# A helical minibinder against a LysR family protein

A lone tyrosine sits among the hydrophobic side chains of this site, offering both a ring to pack against and a hydroxyl for hydrogen bonding. It belongs to the target, a regulatory helix-turn-helix LysR family protein from Pseudomonadota, of which this may be a single domain.

Target sequence: MDRPDAMTVLLAAVDNGSLSAASRQLSIPLVTVSRRVSELEEHLKIRLLLRGNRKLVLTDAGRAYVAACRRIMVDIAEAGVDPCI

Starting binder, 77 residues: NSPEEARENLEILMRIIKDLVEALIEIIRRMIIRFLERIKRSGEDANPEDFMRKILEIIRKNLKTILELMKQFAQNQ

Modelled complex:
């Protein structure tokens, strides 16, 4: 699993409010978006998203992780590095 | 918070920190690969001092992010 790519997918889902909206914005199949988030949760052994909600809802750990990821992506962009690909 | 909750929160924090460090290593790997590709392609236009500065900047900012997360954990106790 490529960590920067998984962070990008997670942030897109959070910013757009759903995995489906992230799929449309990133032009990545929904199953791929879902798989990358699940693989990230499995790697962390932490639930980032609450199950069964119609809206995307973060756990407490998910909020902390997303905040850190968002800062890292800004730092990478400011350094002129593309974290994707 | 109970002792069990504090232990669980610490474990969660440690797992998040581990993942952020892994992401940093991957970013540095990509930067190194891209820099080496520039040397191979161009040879003369790759600037190693500028590359080193960028690497150090990313390391510094990521460590700052980790420290801020640790501070937030300590404040929420």
């Amino acid at each position: 699993m490529d960590r920067p790519d998984a962070m990008t997918v997670l942030l897109a889902a959070v910013d757009n409010g759903s995995l489906s909206a992230a799929s449309r914005q990133l032009s990545i199949p929904l199953v791929t978006v879902s798989r990358r988030v699940s693989e990230l949760e499995e790697h962390l052994k932490i639930r980032l998203l609450l199950r069964g909600n119609r809206k995307l809802v973060l756990t407490d750990a998910g909020r902390a992780y997303v905040a850190a990821c968002r800062r890292i992506m800004v730092d990478i962009a400011e350094a002129g590095v593309d974290p994707c690909i | 918070n109970s002792p069990e909750e504090a232990r669980e929160n610490l474990e969660i924090l440690m797992r998040i920190i581990k993942d952020l460090v892994e992401a940093l290593i991957e970013i540095i790997r990509r930067m190194i690969i891209r820099f080496l590709e520039r040397i191979k392609r161009s040879g003369e236009d790759a600037n190693p001092e500028d590359f080193m500065r960028k690497i150090l900047e990313i390391i510094r900012k990521n460590l700052k992010t980790i420290l801020e997360l640790m501070k937030q954990f300590a404040q929420n106790q």

All structures and outcomes here come from computation, not measurement.

The binder's first helix runs past that tyrosine, the target's Y65, while its second lies along target residues A68 to A79. Each round makes one or more swaps in the template, meaning the best design so far, and is judged against it. Swapped residues always belong to the binder.

## The first helix

Round 1 tries E26->Q, which is predicted to be tolerated, with no real change. E26 packs against the target's P4 but lies near the like charge of D2. Glutamine keeps the packing, removes that charge and hydrogen-bonds to the target backbone at M1 and R3. The tidier chemistry brings no clear gain, so the template keeps E26.

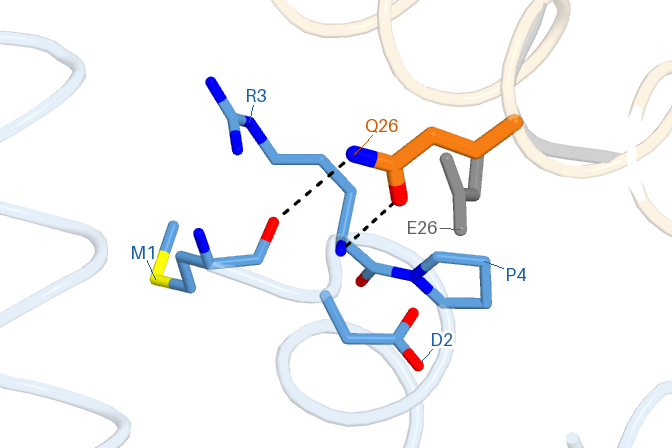
E26->Q beside the target's M1, D2, R3 and P4, with the old side chain gray, the new one orange and target residues blue. In every panel, a dashed line is a polar contact in that particular model; only those that persist from model to model count as bonds in the text.

In round 2, I16->V is predicted to be damaging. Both side chains touch the target's Y65, but with valine the binder's R15 loses its hydrogen bond to the target's K45 backbone and its packing on I46. Isoleucine's exact shape may help seat this stretch of helix.

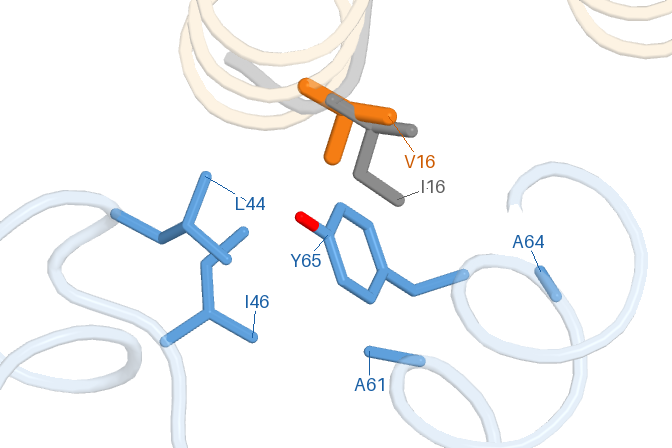
I16->V among the target's L44, I46, A61, A64 and Y65.

Round 3 makes D19->H, and the prediction is again damaging. D19 forms a salt bridge with the target's R3, packs against L44 and Y65, and hydrogen-bonds to Y65. Histidine keeps the L44 and Y65 contacts and reaches L40, but merely packs against R3, while the binder's L20 and T65 leave the target's A68. A short, charged side chain seems to fit better.

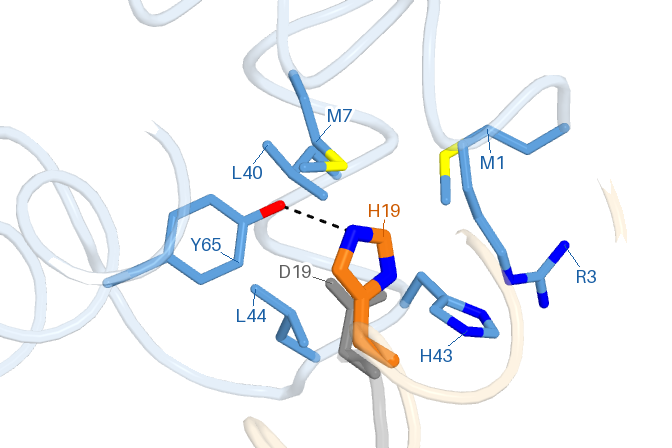
D19->H with the target's R3, L40, H43, L44 and Y65.

E22->W, in round 4, is predicted to be damaging. Glutamate hydrogen-bonds to the target's H43, whereas tryptophan finds no stable partner, and the binder's A23 loses touch with the target's M7. The large ring apparently offers nothing to replace the polar contact.

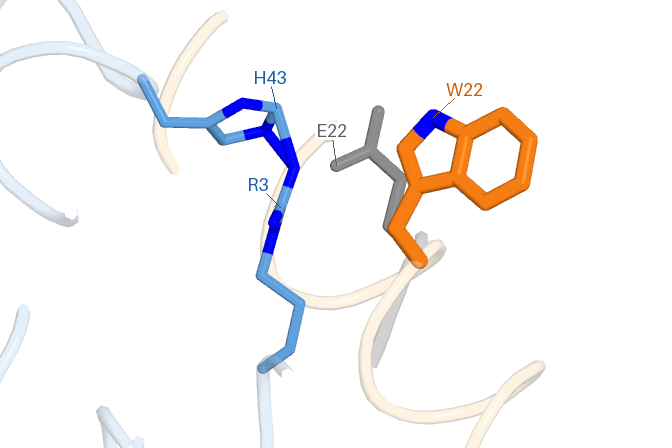
E22->W near the target's R3 and H43.

## The second helix

Round 5 brings L69->H, predicted to be severely damaging. Leucine only grazes the target's A64, yet with histidine the binder cannot be placed reliably. So light a contact does not explain this; perhaps leucine supports the binder's own fold.

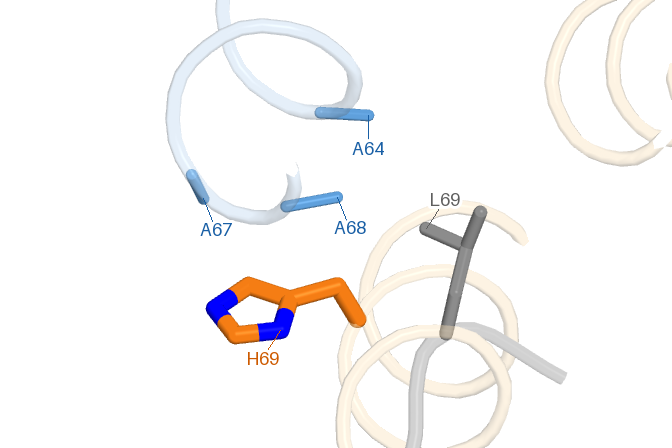
L69->H near the target's A64, A67 and A68.

Round 6 tests E68->D, which is predicted to be advantageous. Glutamate has no lasting contact with the target, but aspartate packs against its R71 and forms a salt bridge. The shorter side chain probably holds the charge in a better position. D68 enters the template.

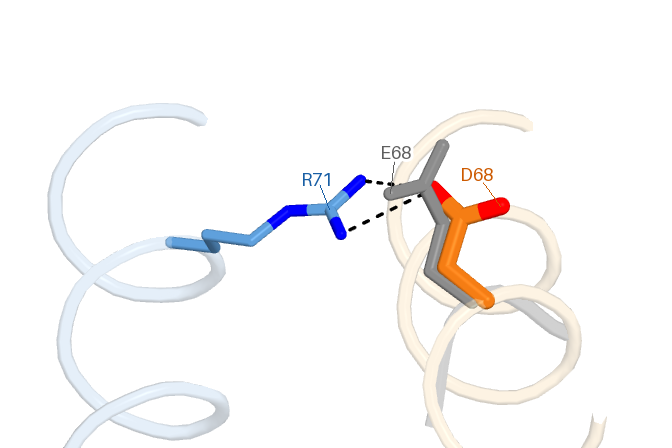
E68->D facing the target's R71.

## Along the first helix, from the target's tail to Y65

Round 7 pairs R29->E with R34->K, a combination predicted to be damaging. Position 29 stays clear of the target either way. In this template R34 forms a salt bridge with the target's D82, which lysine loses, although the binder's E22 and E26 gain contacts with the target's R3. This round alone cannot apportion the cost.

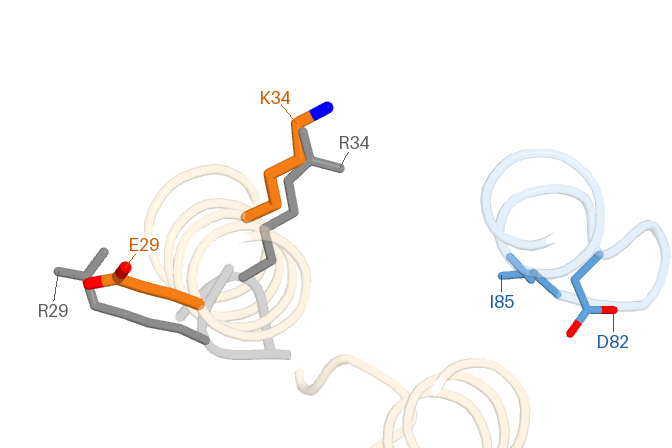
R34->K and R29->E, with the target's D82 and I85.

For round 8 the swap is I16->F, predicted to be severely damaging. Isoleucine here packs against the target's I46 and Y65, and phenylalanine adds A61 and A64. However, the binder's R15 loses its hydrogen bond to the target's K45, as it does with valine. The ring may be too bulky to let the helix settle, despite touching more.

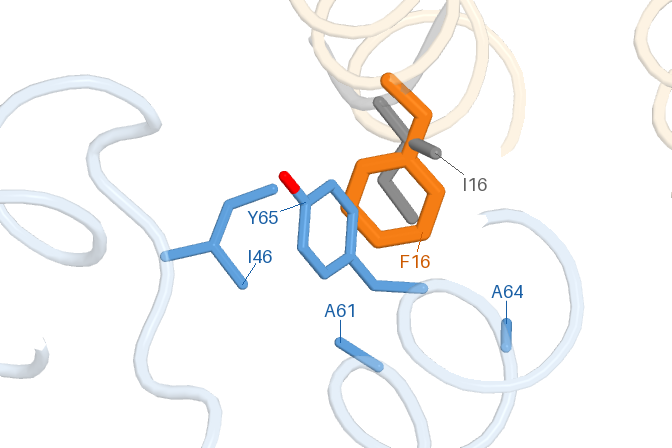
I16->F among the target's I46, A61, A64 and Y65.

Together, A23->T and Q72->L are predicted to be damaging in round 9. Alanine rests on the target's M7, and threonine also reaches R3 and P4; position 72 makes no steady contact before or after. The contacts do not explain the loss, and neither swap is tested alone.

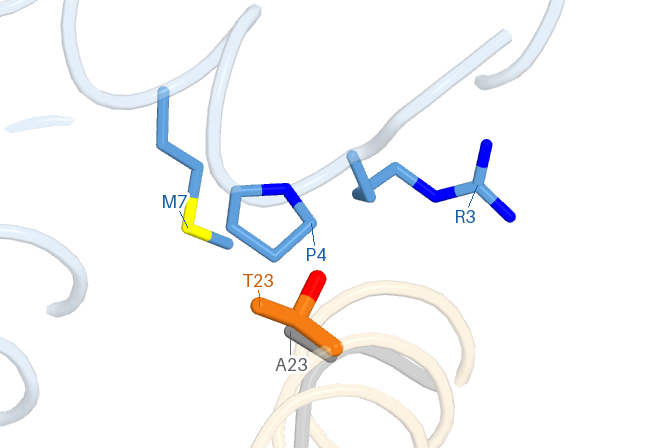
A23->T against the target's R3, P4 and M7.

Round 10 combines I16->F with L56->I and is predicted to be very damaging. Position 56 stays off the target. Phenylalanine again adds the target's A61 and A64 while the binder's R15 loses its backbone hydrogen bond, so the ring is the likely cause.

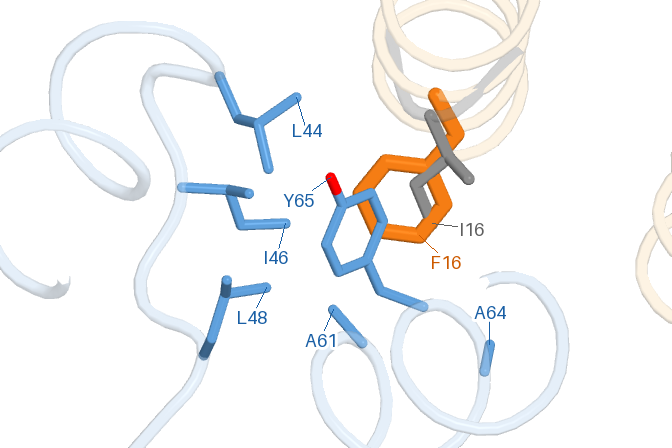
I16->F with the target's I46, A61, A64 and Y65.

In round 11, I16->F comes with E22->L, and the predicted result is severely damaging. No dependable binding arrangement emerges. Leucine cannot make the salt bridge to the target's R3 or the hydrogen bond to H43 that E22 makes in this template. That may add to the harm, but phenylalanine is already costly alone.

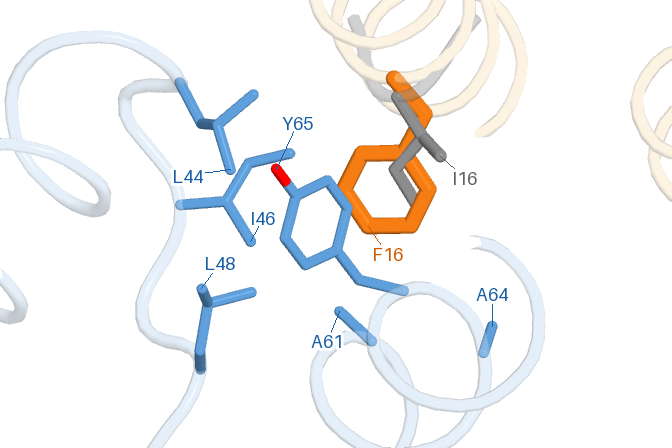
I16->F in the region of the target's L44, I46 and Y65.

## Both helices around the target's I72

Round 12 introduces L24->V and N62->T, predicted to be strongly advantageous. L24, in the first helix, has no steady target contact, whereas valine packs against the target's I72. N62, in the second, brushes I72, and threonine leaves it. The binder's I27 also gains packing on the target's P4, and I58 on its I76. Smaller side chains may let the helices nestle closer, though neither swap can be credited separately. Both join the template.

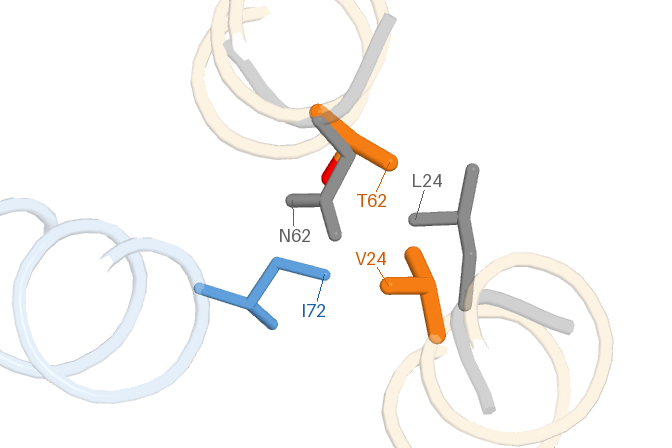
N62->T and L24->V around the target's I72.

## The patch between R3 and Y65, and the outer edges

E8->R with D19->M, in round 13, is predicted to be severely damaging. Neither residue at position 8 engages the target. Methionine spreads over the target's R3, L40, H43, L44 and Y65, but gives up aspartate's salt bridge and hydrogen bond. The binder's R15 loses its hydrogen bond too, and A23 leaves the target's R3 and M7. Broader packing seems a poor substitute for these contacts.

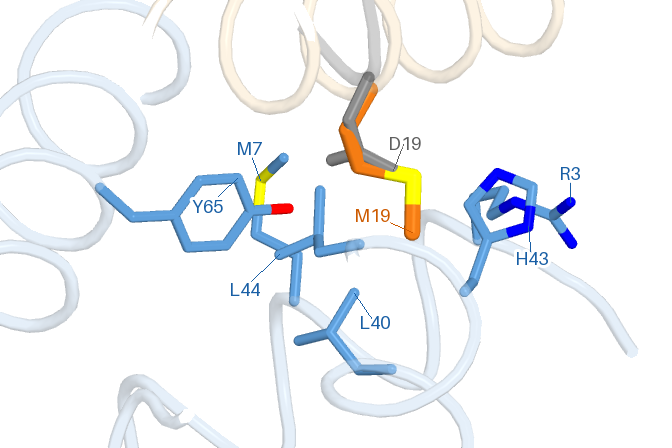
D19->M among the target's R3, L40, H43, L44 and Y65.

Round 14 joins I16->F and D19->M, for a prediction that is heavily damaging. Phenylalanine trades the target's Y65 for I46, A61 and A64, while methionine packs on L44, I46 and Y65 without aspartate's polar bonds. The binder's R15 and A23 again lose contacts, suggesting that the helix sits differently.

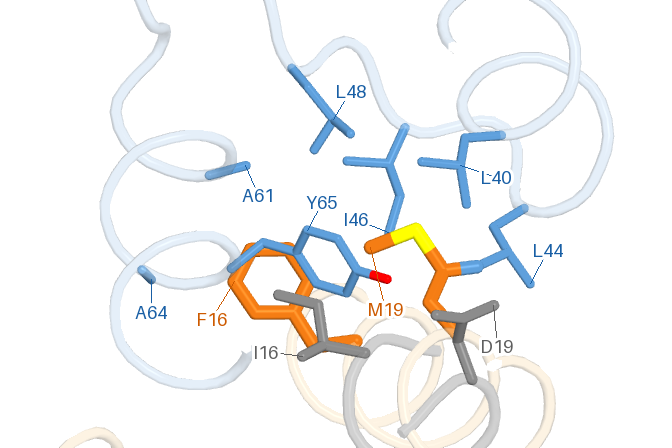
D19->M and I16->F with the target's L44, I46, A61, A64 and Y65.

Round 15 tries D19->E with F51->H, which is predicted to be damaging. Glutamate keeps the salt bridge to the target's R3 and reaches L40, but hydrogen-bonds to H43 instead of Y65. Position 51 has no steady target contact either way. Glutamate may be too long, or histidine may disturb the binder's fold; the two effects cannot be separated.

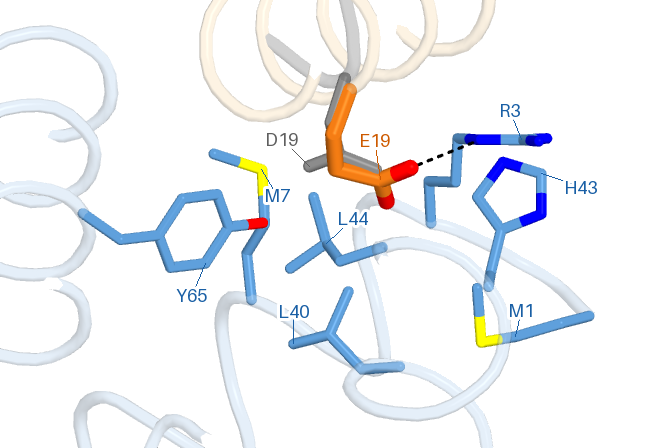
D19->E with the target's R3, L40, H43, L44 and Y65.

The pairing of D19->M and K64->E in round 16 is predicted to be severely damaging. K64 lies near the like charge of the target's R71, and glutamate removes that repulsion but scarcely touches the arginine. Methionine again loses the polar bonds to the target's R3 and Y65, which could mask any benefit at position 64.

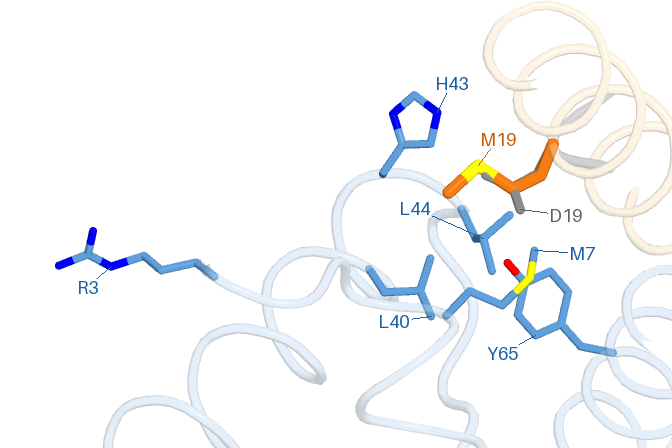
D19->M near the target's R3, M7, L44 and Y65.

In round 17, R34->K is predicted to be tolerated, leaving the design about level and the template unchanged. Arginine now hydrogen-bonds to the target backbone at D82 and I85, whereas lysine only skims C84. These bonds appear dispensable. That points toward R29->E or the combination in round 7, although the template has since changed.

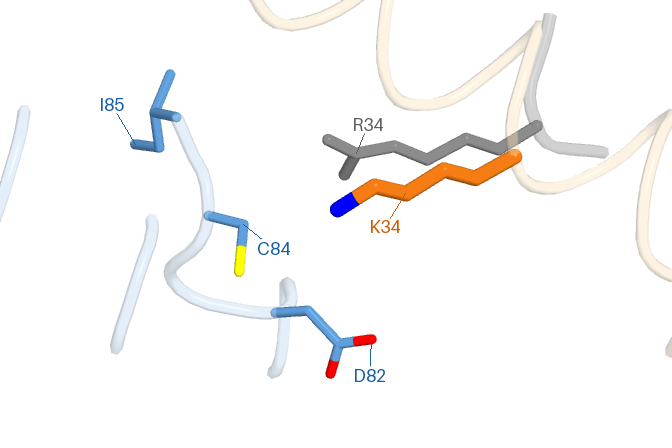
R34->K beside the target's D82, C84 and I85.

Round 18 makes D19->M alone, and it is predicted to be severely damaging. Methionine packs on the target's L40, H43, L44 and Y65, but the R3 salt bridge and Y65 hydrogen bond vanish, along with the packing of the binder's A23. This swap is probably enough to explain rounds 13 and 16.

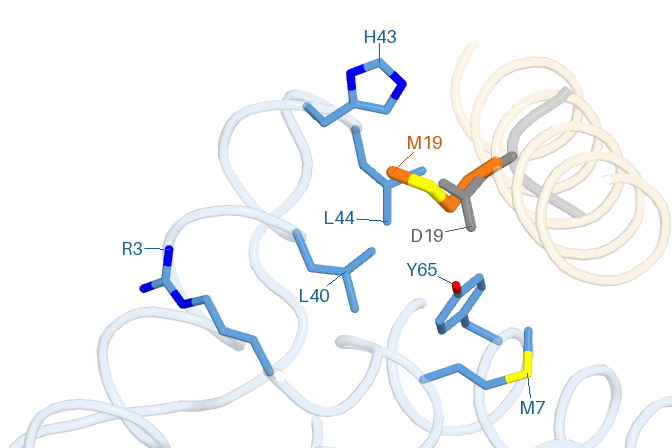
D19->M with the target's R3, M7, L40, H43, L44 and Y65.

## The whole interface

The best design is the template from round 12, carrying L24->V, N62->T and E68->D. It is predicted to be strongly advantageous over the start, and its interface is modelled with confidence.

Final binder: NSPEEARENLEILMRIIKDLVEAVIEIIRRMIIRFLERIKRSGEDANPEDFMRKILEIIRKTLKTILDLMKQFAQNQ

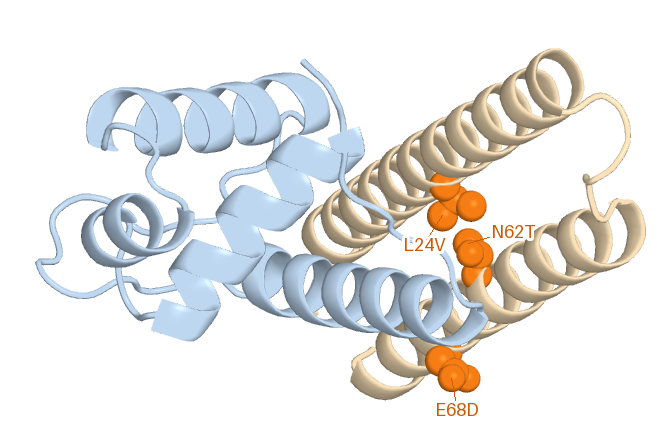
The final complex, with the target pale blue, the binder pale orange and the side chains that differ from the start as orange spheres.

For this target, the predictions favor short acidic side chains facing its arginines: binder D19 between the target's R3 and Y65, and binder D68 against its R71. They favor isoleucine at binder position 16, a hydrogen-bonding glutamate at 22, leucine at 69, and V24 with T62 near the target's I72. The binder's I12, L20, I27, M31 and I58 supply further hydrophobic packing, though none is varied here. Positions 26 and 34 accept the conservative swaps tried.

The predictions argue against valine or phenylalanine at binder position 16, histidine or methionine at 19, tryptophan at 22 and histidine at 69. At 16 and 19 especially, a larger side chain can touch more of the target and still give a poorer predicted binder.